Side-chain swaps in a minibinder against ribosome-binding factor A

The target is bacterial ribosome-binding factor A, a protein that helps the small ribosomal subunit mature. Its site combines a sheet bearing serines and hydrophobic side chains, a neighboring helix, an acidic loop and a C-terminal helix rich in leucine and isoleucine.

Target sequence: METTRQNKISRLLQKELSEIFLLQTKAMPGILISVSAVRISPDMSIARVYLSVFPSEKAEEMVKNINENMKSIRFELGTRVRHQLRIIPELKFFVDDSLDYIEKIDSLLK

Starting binder, 76 residues: SEEVVEVFEGGFRRYARLARNARRQLAAFDTPIARRNVRAIRQLIRQITARARAYLRANPGNRRLRRSFERFLRSQ

A model of the two together, with the target as the first chain:
Amino acid sequence: METTRQNKISRLLQKELSEIFLLQTKAMPGILISVSAVRISPDMSIARVYLSVFPSEKAEEMVKNINENMKSIRFELGTRVRHQLRIIPELKFFVDDSLDYIEKIDSLLK
Amino acid sequence: SEEVVEVFEGGFRRYARLARNARRQLAAFDTPIARRNVRAIRQLIRQITARARAYLRANPGNRRLRRSFERFLRSQ
């Protein structure tokens, strides 16, 4: 389903987005953002970016804010990859999962 | 049971990735916030490790969980 080109582009976007969010978390006390996966559409018009946010209770609001600032993030991404990609896909950000695994484990073991 | 093993494995993967990213952030920007983030994820790793050990003591035949747990510990 995914081509070698799609995989290479997904890895590039994951790397560069991780660096963008690394710099942004410098200004966000107590927040950690991890890019878990990037899945690019076959026509490369959209990239779905899955984010793990710690603490998990802030994940939905943080991802909502990131989506509202998608154009700014996409512009910064474009400056980083402009020599490697002719077209920068539109970005859509999603919460990857709850990080409440301890609570889930305890619930299943009761 | 298969459900609890899947939850452990999910936690191992997510916490290992978060720990790598927290260490990278600390190495790049040694700040009180970066240090707090590393401490926070270390706490989560301690908690899941303790629970995995307890579960494997009670379920010594669960080789799937033992292998994934050993892999997780090596990544730490």
């Amino acid at each position: 389903m995914e081509t070698t080109r799609q995989n290479k582009i997904s890895r590039l976007l994951q790397k560069e987005l991780s660096e963008i969010f690394l710099l942004q978390t410098k200004a966000m006390p107590g927040i950690l953002i991890s890019v878990s996966a990037v899945r690019i559409s076959p026509d490369m018009s959209i990239a779905r970016v899955y984010l793990s946010v710690f603490p998990s209770e802030k994940a939905e609001e943080m991802v909502k804010n990131i989506n509202e600032n998608m154009k700014s993030i996409r512009f910064e991404l474009g400056t980083r990859v402009r020599h490697q990609l002719r077209i920068i896909p539109e970005l859509k950000f999603f919460v990857d999962d709850s990080l409440d695994y301890i609570e889930k484990i305890d619930s299943l073991l009761k | 049971s298969e459900e609890v093993v899947e939850v452990f494995e999910g936690g191992f993967r997510r916490y290992a990735r978060l720990a790598r990213n927290a260490r990278r952030q600390l190495a790049a920007f040694d700040t009180p916030i970066a240090r707090r983030n590393v401490r926070a994820i270390r706490q989560l790793i301690r908690q899941i490790t303790a629970r995995a050990r307890a579960y494997l003591r009670a379920n010594p035949g669960n080789r799937r969980l033992r292998r994934s747990f050993e892999r997780f510990l090596r990544s730490q």

All structures and binding changes here come from computer prediction, and none has been measured. Each step makes one or two swaps in the parent, meaning the best design so far. Swaps always refer to binder residues.

Q: Is there any binding benefit from Gln47Glu?

A: No benefit and no harm are predicted, so the parent stays. On the binder's second helix, glutamine and glutamate both rest against target Ile102, probably because they have nearly the same shape. Binder Arg14 loses its salt bridge to target Asp97 at no evident cost.

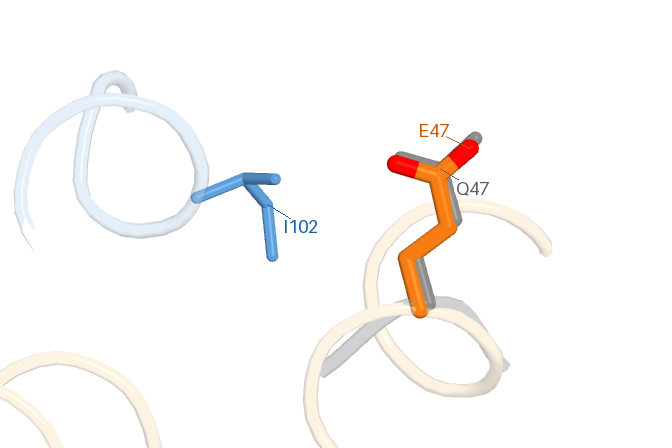
Gln47Glu beside target Ile102, with the old side chain gray, the new one orange and target residues blue. These views use one predicted model apiece and draw its polar contacts as dashes; the text follows the consensus of the predictions, so the two can differ.

Q: Had the binder carried Leu18Trp, would it hold the target more firmly?

A: No, about as firmly as before in the model. On the first helix, leucine only grazes target Leu99, whereas tryptophan lies against it and spreads over target Leu32, Ser34, Ser52, Val53 and Phe54. The bridge from binder Arg14 to target Asp97 is again lost. Broader contact brings no net gain, and the swap is set aside.

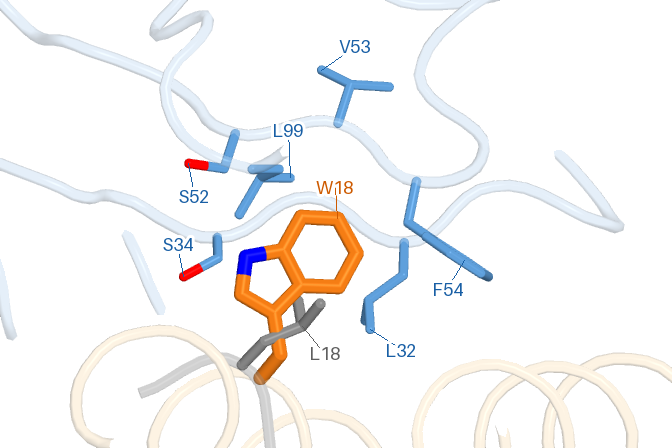
Leu18Trp with target Leu32, Ser34, Ser52, Val53, Phe54 and Leu99.

Q: Should I worry that Val4Leu might wreck binding?

A: No, it is predicted to leave binding alone. Near the binder's N-terminus, valine already meets target Leu108 and Leu109. Leucine preserves this hydrophobic match and also reaches target Ile105, while binder Arg14 lets go of target Asp97. Valine stays.

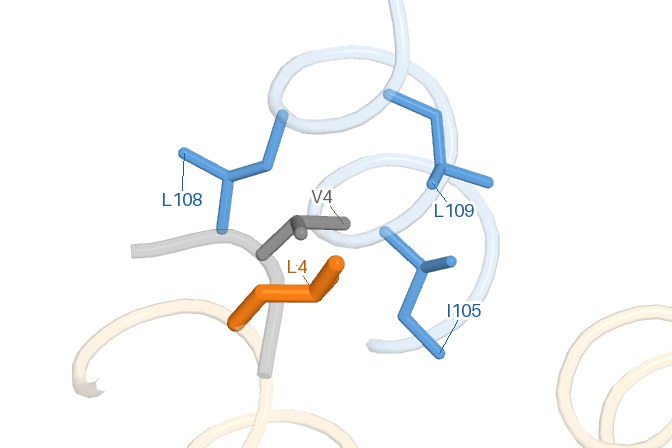
Val4Leu with target Ile105, Leu108 and Leu109.

Q: Would dropping Asn21Trp from the panel mean missing a better binder?

A: No, it is expected to bind about the same and is not kept. The first-helix asparagine hydrogen-bonds to target Ser34. Tryptophan gives up that bond and merely brushes target Ser18, Leu32 and Ile33, so its large ring finds little use. The bridge to target Asp97 also disappears.

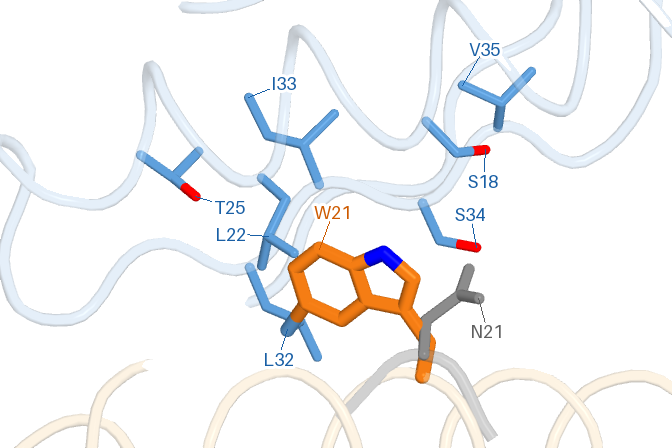
Asn21Trp with target Ser18, Leu32, Ile33 and Ser34.

Q: Does Ala22Phe + Gln47Tyr leave affinity intact?

A: No, predicted affinity drops, and the parent stands. Beforehand, binder Ala22 on the first helix has no consistent partner, and binder Gln47 touches target Ile102. The variant cannot be placed reliably on the target. Crowding by an aromatic ring is plausible, but neither swap can be singled out.

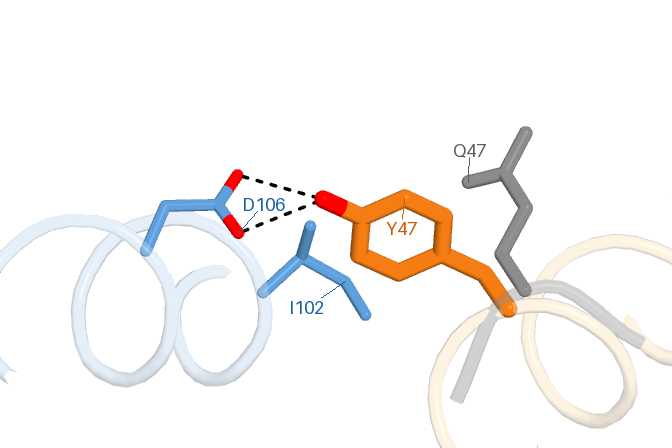
Gln47Tyr with target Ile102 and Asp106.

Q: Would Ala22Met + Phe29Tyr strengthen the binder's grip?

A: No, computed binding stays roughly where it was, and neither swap is retained. Methionine reaches just far enough to skim target Leu32 and Ser34. In the binder's loop, phenylalanine lies on target Leu22 and Leu23, while the more polar tyrosine meets target Glu19 instead.

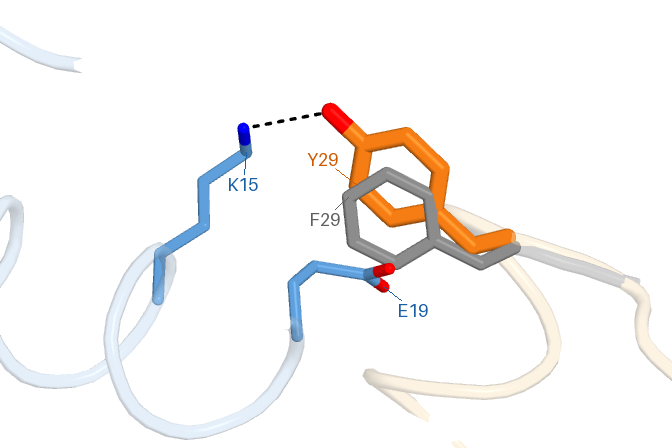
Phe29Tyr with target Lys15 and Glu19, the old binder overlaid on the new pose.

Q: Does binding gain anything from Val4Trp + Ala22Leu?

A: Nothing. The pair is a large predicted liability and is discarded. In the parent, binder Val4 fits against target Leu108 and Leu109, and binder Ala22 has no steady contact. No dependable bound arrangement emerges for the variant. Tryptophan may be too bulky where leucine is tolerated, but the swap at position 22 could also be responsible.

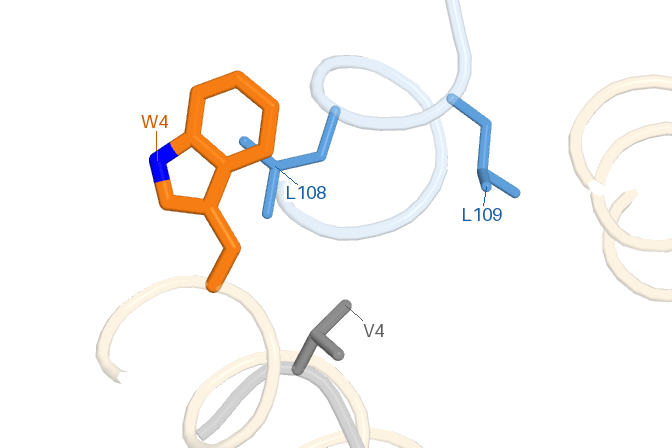
Val4Trp with target Leu108 and Leu109.

Q: With Phe8Gln + Arg14Met, would the binder hold on more firmly?

A: No, far less firmly by prediction, so the parent stays. On the first helix, Phe8 covers target Ile105, while Arg14 pairs with target Asp96 and Asp97 and leans on target Tyr101. The variant's placement is uncertain. It removes both a hydrophobic ring and a complementary charge, and this step cannot separate their effects.

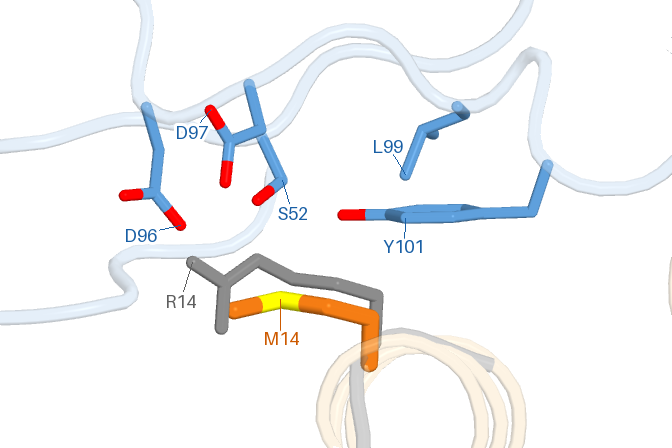
Arg14Met with target Asp96, Asp97 and Tyr101, the variant overlaid on the parent's pose.

Q: I'm worried Arg17Leu might wreck binding. Should I be?

A: No, it is predicted to enhance binding, and this variant becomes the parent. The first-helix arginine forms a salt bridge with target Asp96, whereas leucine settles on target Ser34 and Ser36. Covering these small sheet residues may be worth more than a flexible charge pair. Binder Ile41 also replaces binder Leu44 against target Phe54.

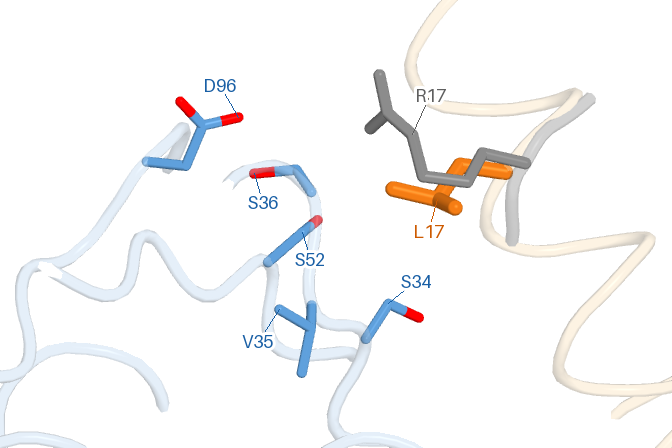
Arg17Leu with target Ser34, Ser36 and Asp96.

Q: I'm tempted to drop Arg14His. Would I miss a better binder?

A: No, modelled binding is about the same, and arginine stays. In this parent it hydrogen-bonds to target Ser52 and the backbone of target Val53 and Asp97, and rests on target Tyr101. Histidine keeps the serine bond and tyrosine contact and adds target Ser98, which may make up for the lost backbone bonds.

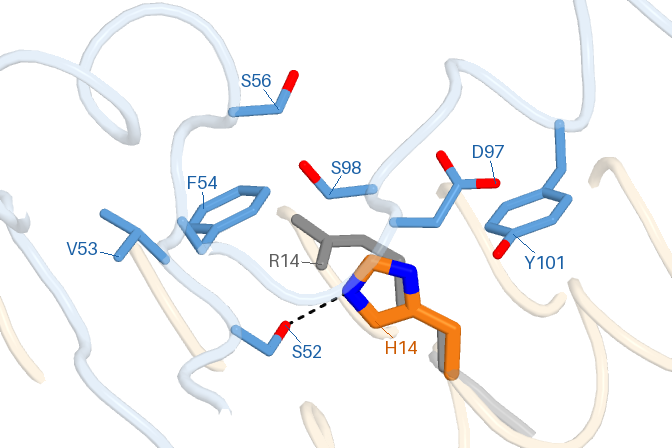
Arg14His with target Ser52, Val53, Asp97, Ser98 and Tyr101.

Q: Is affinity preserved with Asn37Gln + Arg51Glu?

A: Yes, predicted affinity is intact, though these second-helix swaps are not adopted. Asparagine has only glancing contact with target Gly30, Leu32 and Phe54, while glutamine hydrogen-bonds to that glycine's backbone. At position 51, glutamate keeps target Ile105, loses target Ile102 and puts a negative charge beside target Asp106, arginine's salt-bridge partner. A gain may offset a loss, or both may be small.

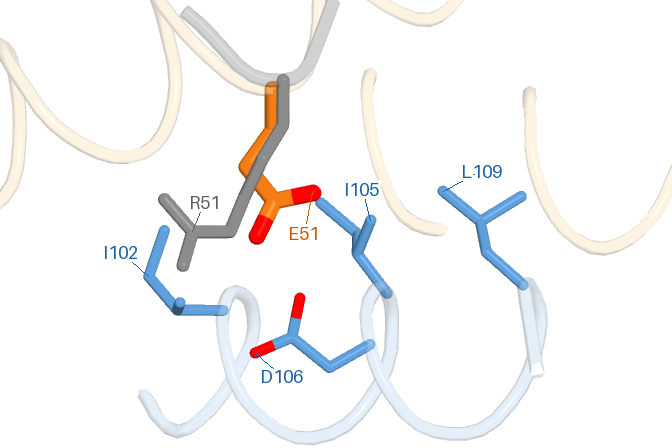
Arg51Glu with target Ile102, Ile105, Asp106 and Leu109.

Q: Would Val7Leu tighten the grip on the target?

A: No, the computed grip hardly changes, so valine remains. Both first-helix side chains meet target Lys104, Ile105 and Leu108, although leucine loses target Tyr101. Elsewhere, binder Leu18 gains target Leu99 and binder Arg51 leaves target Ile105. Either aliphatic residue seems to suit this patch.

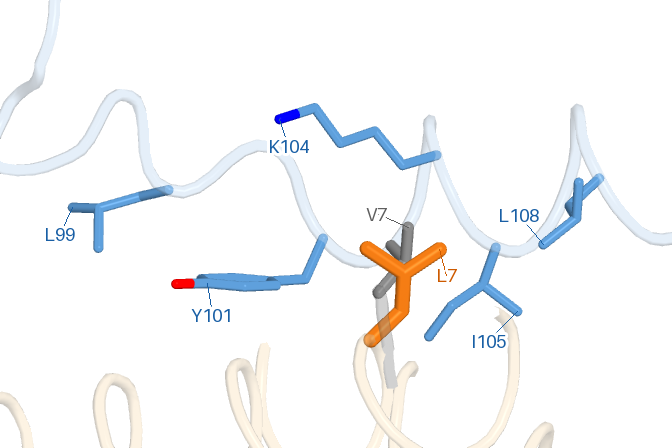
Val7Leu with target Tyr101, Lys104, Ile105 and Leu108.

Q: Any binding benefit from Phe8Asp?

A: None. It is a severe predicted liability and is rejected. Phenylalanine lies against target Ile105, and with aspartate the binder has no convincing placement. Burying a charge against a hydrophobic surface is costly, which likely contributes. The result also suggests that losing the ring matters in Phe8Gln + Arg14Met.

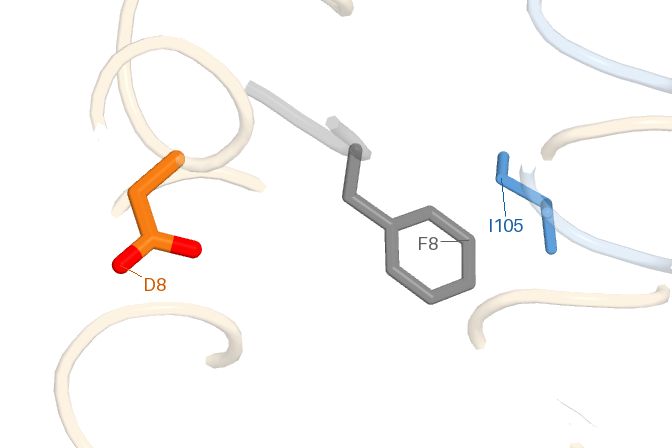
Phe8Asp with target Ile105, the variant overlaid on the parent's pose.

Q: Would a binder carrying Asn21Thr hold the target more firmly?

A: Yes, more firmly in the model, and it becomes the parent, with Leu17 retained. Threonine keeps asparagine's hydrogen bond to target Ser34 and adds contact with target Leu32, which binder Ala22 now meets too. A hydroxyl and a methyl group seem well matched to neighboring serine and leucine, whereas tryptophan at this position loses the bond.

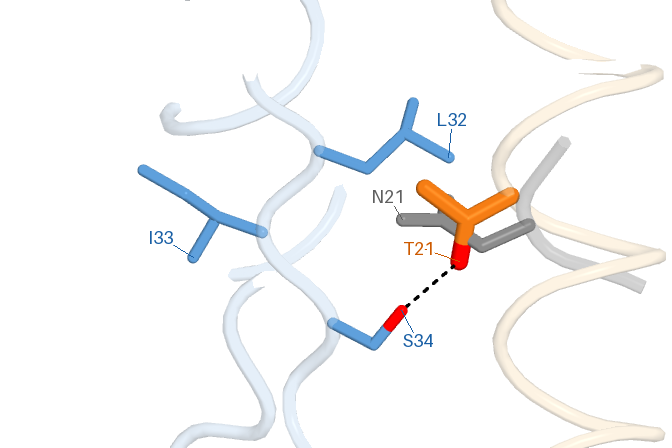
Asn21Thr with target Leu32, Ile33 and Ser34.

Q: Is there reason to fear that Arg14His + Gln47Glu spoils binding?

A: No, predicted binding seems undisturbed, and the parent is unchanged. Arginine here bridges to target Asp96 and touches target Ser36, Leu99 and Tyr101. Histidine stays against the aspartate and hydrogen-bonds to target Ser52 and Tyr101, perhaps an even trade. Binder position 47 contacts target Ile102 either way.

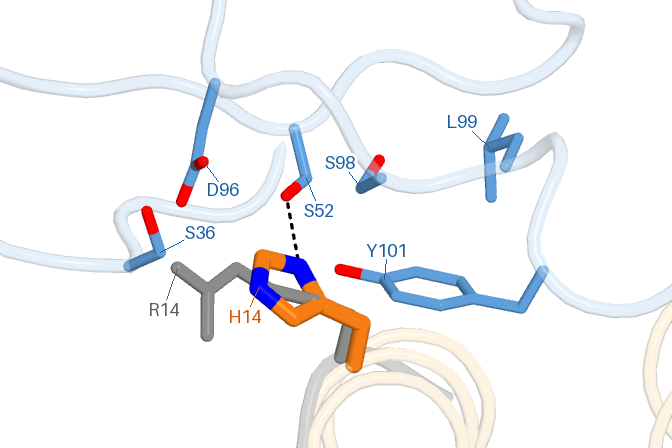
Arg14His with target Ser36, Ser52, Asp96, Leu99 and Tyr101.

Q: If I leave out Gly11Val + Asn37Tyr, do I miss a better binder?

A: No, leave it out, because predicted binding declines sharply. On the first helix, valine presses on target Tyr101, which glycine scarcely reaches. Tyrosine keeps asparagine's contact with target Leu32, adds target Phe54 and hydrogen-bonds to target Ser34.

However, the binder shifts. Despite some further new contacts, its Val4 leaves target Leu108, its Leu17 leaves target Ser34, and its Tyr15 loses a hydrogen bond to the backbone of target Leu99. Added bulk at either position may push the helices out of place.

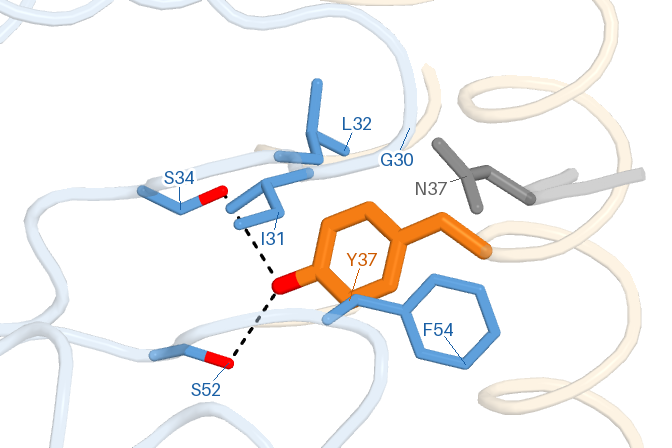
Asn37Tyr with target Leu32, Ser34 and Phe54.

Q: Does Arg14His alone leave this parent's affinity intact?

A: Yes, computed affinity holds, and arginine again stays. Histidine replaces the salt bridge with hydrogen bonds to target Asp96 and Tyr101, suggesting that a full positive charge is dispensable. Binder Ala22 and Phe29 lose target Leu32 and Leu23, respectively, without a net penalty.

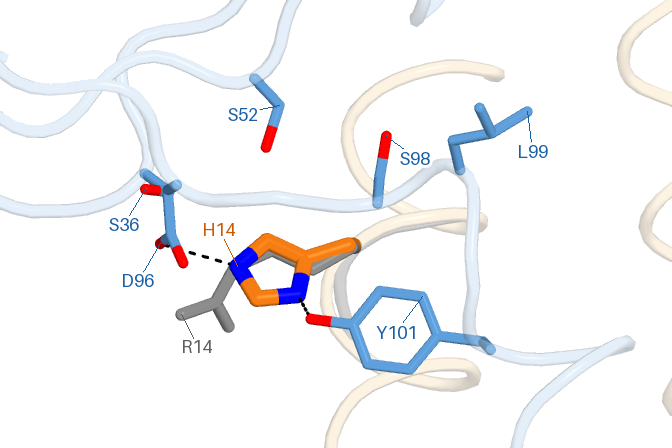
Arg14His with target Ser36, Asp96, Leu99 and Tyr101.

Q: Would Gly10Met + Ile33Ala strengthen the grip?

A: Yes, predicted binding strengthens, and both swaps join the parent. On the first helix, methionine lies against target Tyr101, which glycine only grazes. On the second, alanine keeps isoleucine's contact with target Pro29. Methionine suits aromatic neighbors, and both new residues favor helices, but the credit cannot be assigned to either alone.

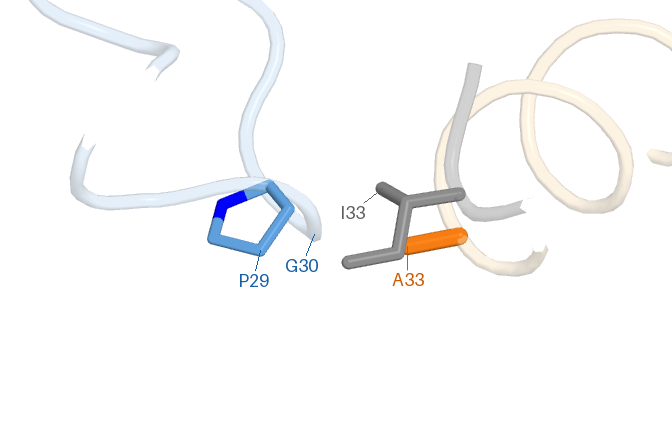
Ile33Ala with target Pro29 and Gly30.

Q: Does Leu17Ile bring any binding benefit?

A: None. It is a predicted liability, so leucine stays. Leucine covers target Ser34 and Ser36, while isoleucine makes only faint contact with the former. The two are equal in size, so branching closer to the backbone probably gives a poorer fit to the sheet.

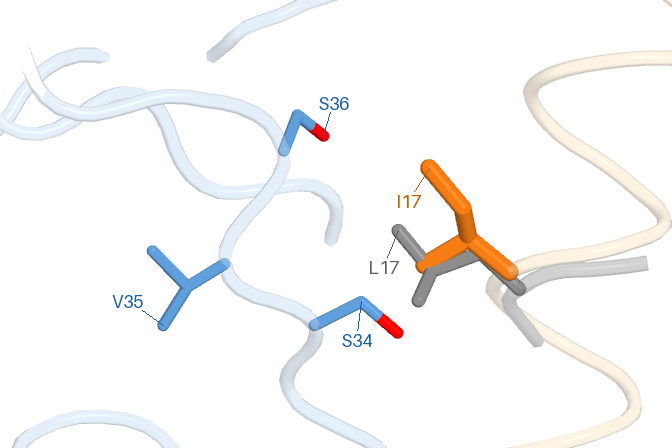
Leu17Ile with target Ser34, Val35 and Ser36.

The best design overall carries Gly10Met + Arg17Leu + Asn21Thr + Ile33Ala. It is predicted to bind far better than the start, with a confidently modelled interface.

Final sequence: SEEVVEVFEMGFRRYALLARTARRQLAAFDTPAARRNVRAIRQLIRQITARARAYLRANPGNRRLRRSFERFLRSQ

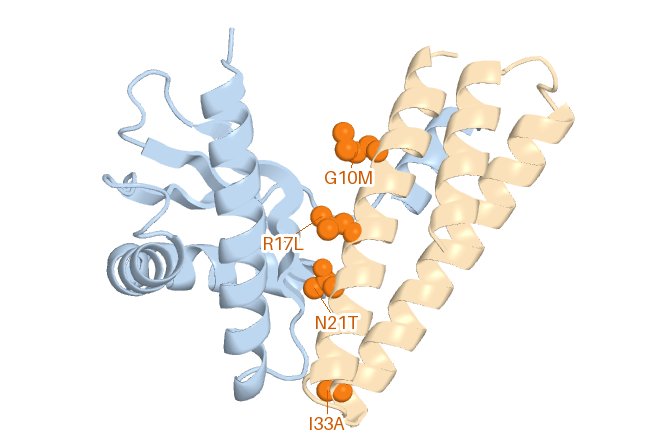
The final complex, with the target pale blue, the binder pale orange and side chains that differ from the start as orange spheres.

The predictions favor a hydrophobic face against the target's C-terminal helix, with valine or leucine at binder positions 4 and 7 and phenylalanine at 8. Around target Tyr101 and the acidic loop, the favored design has Tyr15 bonding to the target backbone and a hydrogen-bonding side chain at 14, where arginine and histidine serve about equally. Methionine at 10 is favored together with alanine at 33. Against the sheet, the predictions prefer leucine at 17 and threonine at 21, which offers both a hydrogen bond and a small nonpolar surface.

They disfavor aspartate at binder position 8, probably other polar residues there, and isoleucine at 17. They also disfavor the enlarging pairs Val4Trp + Ala22Leu, Ala22Phe + Gln47Tyr and Gly11Val + Asn37Tyr. Extra contact appears useful only when the rest of the binder stays seated.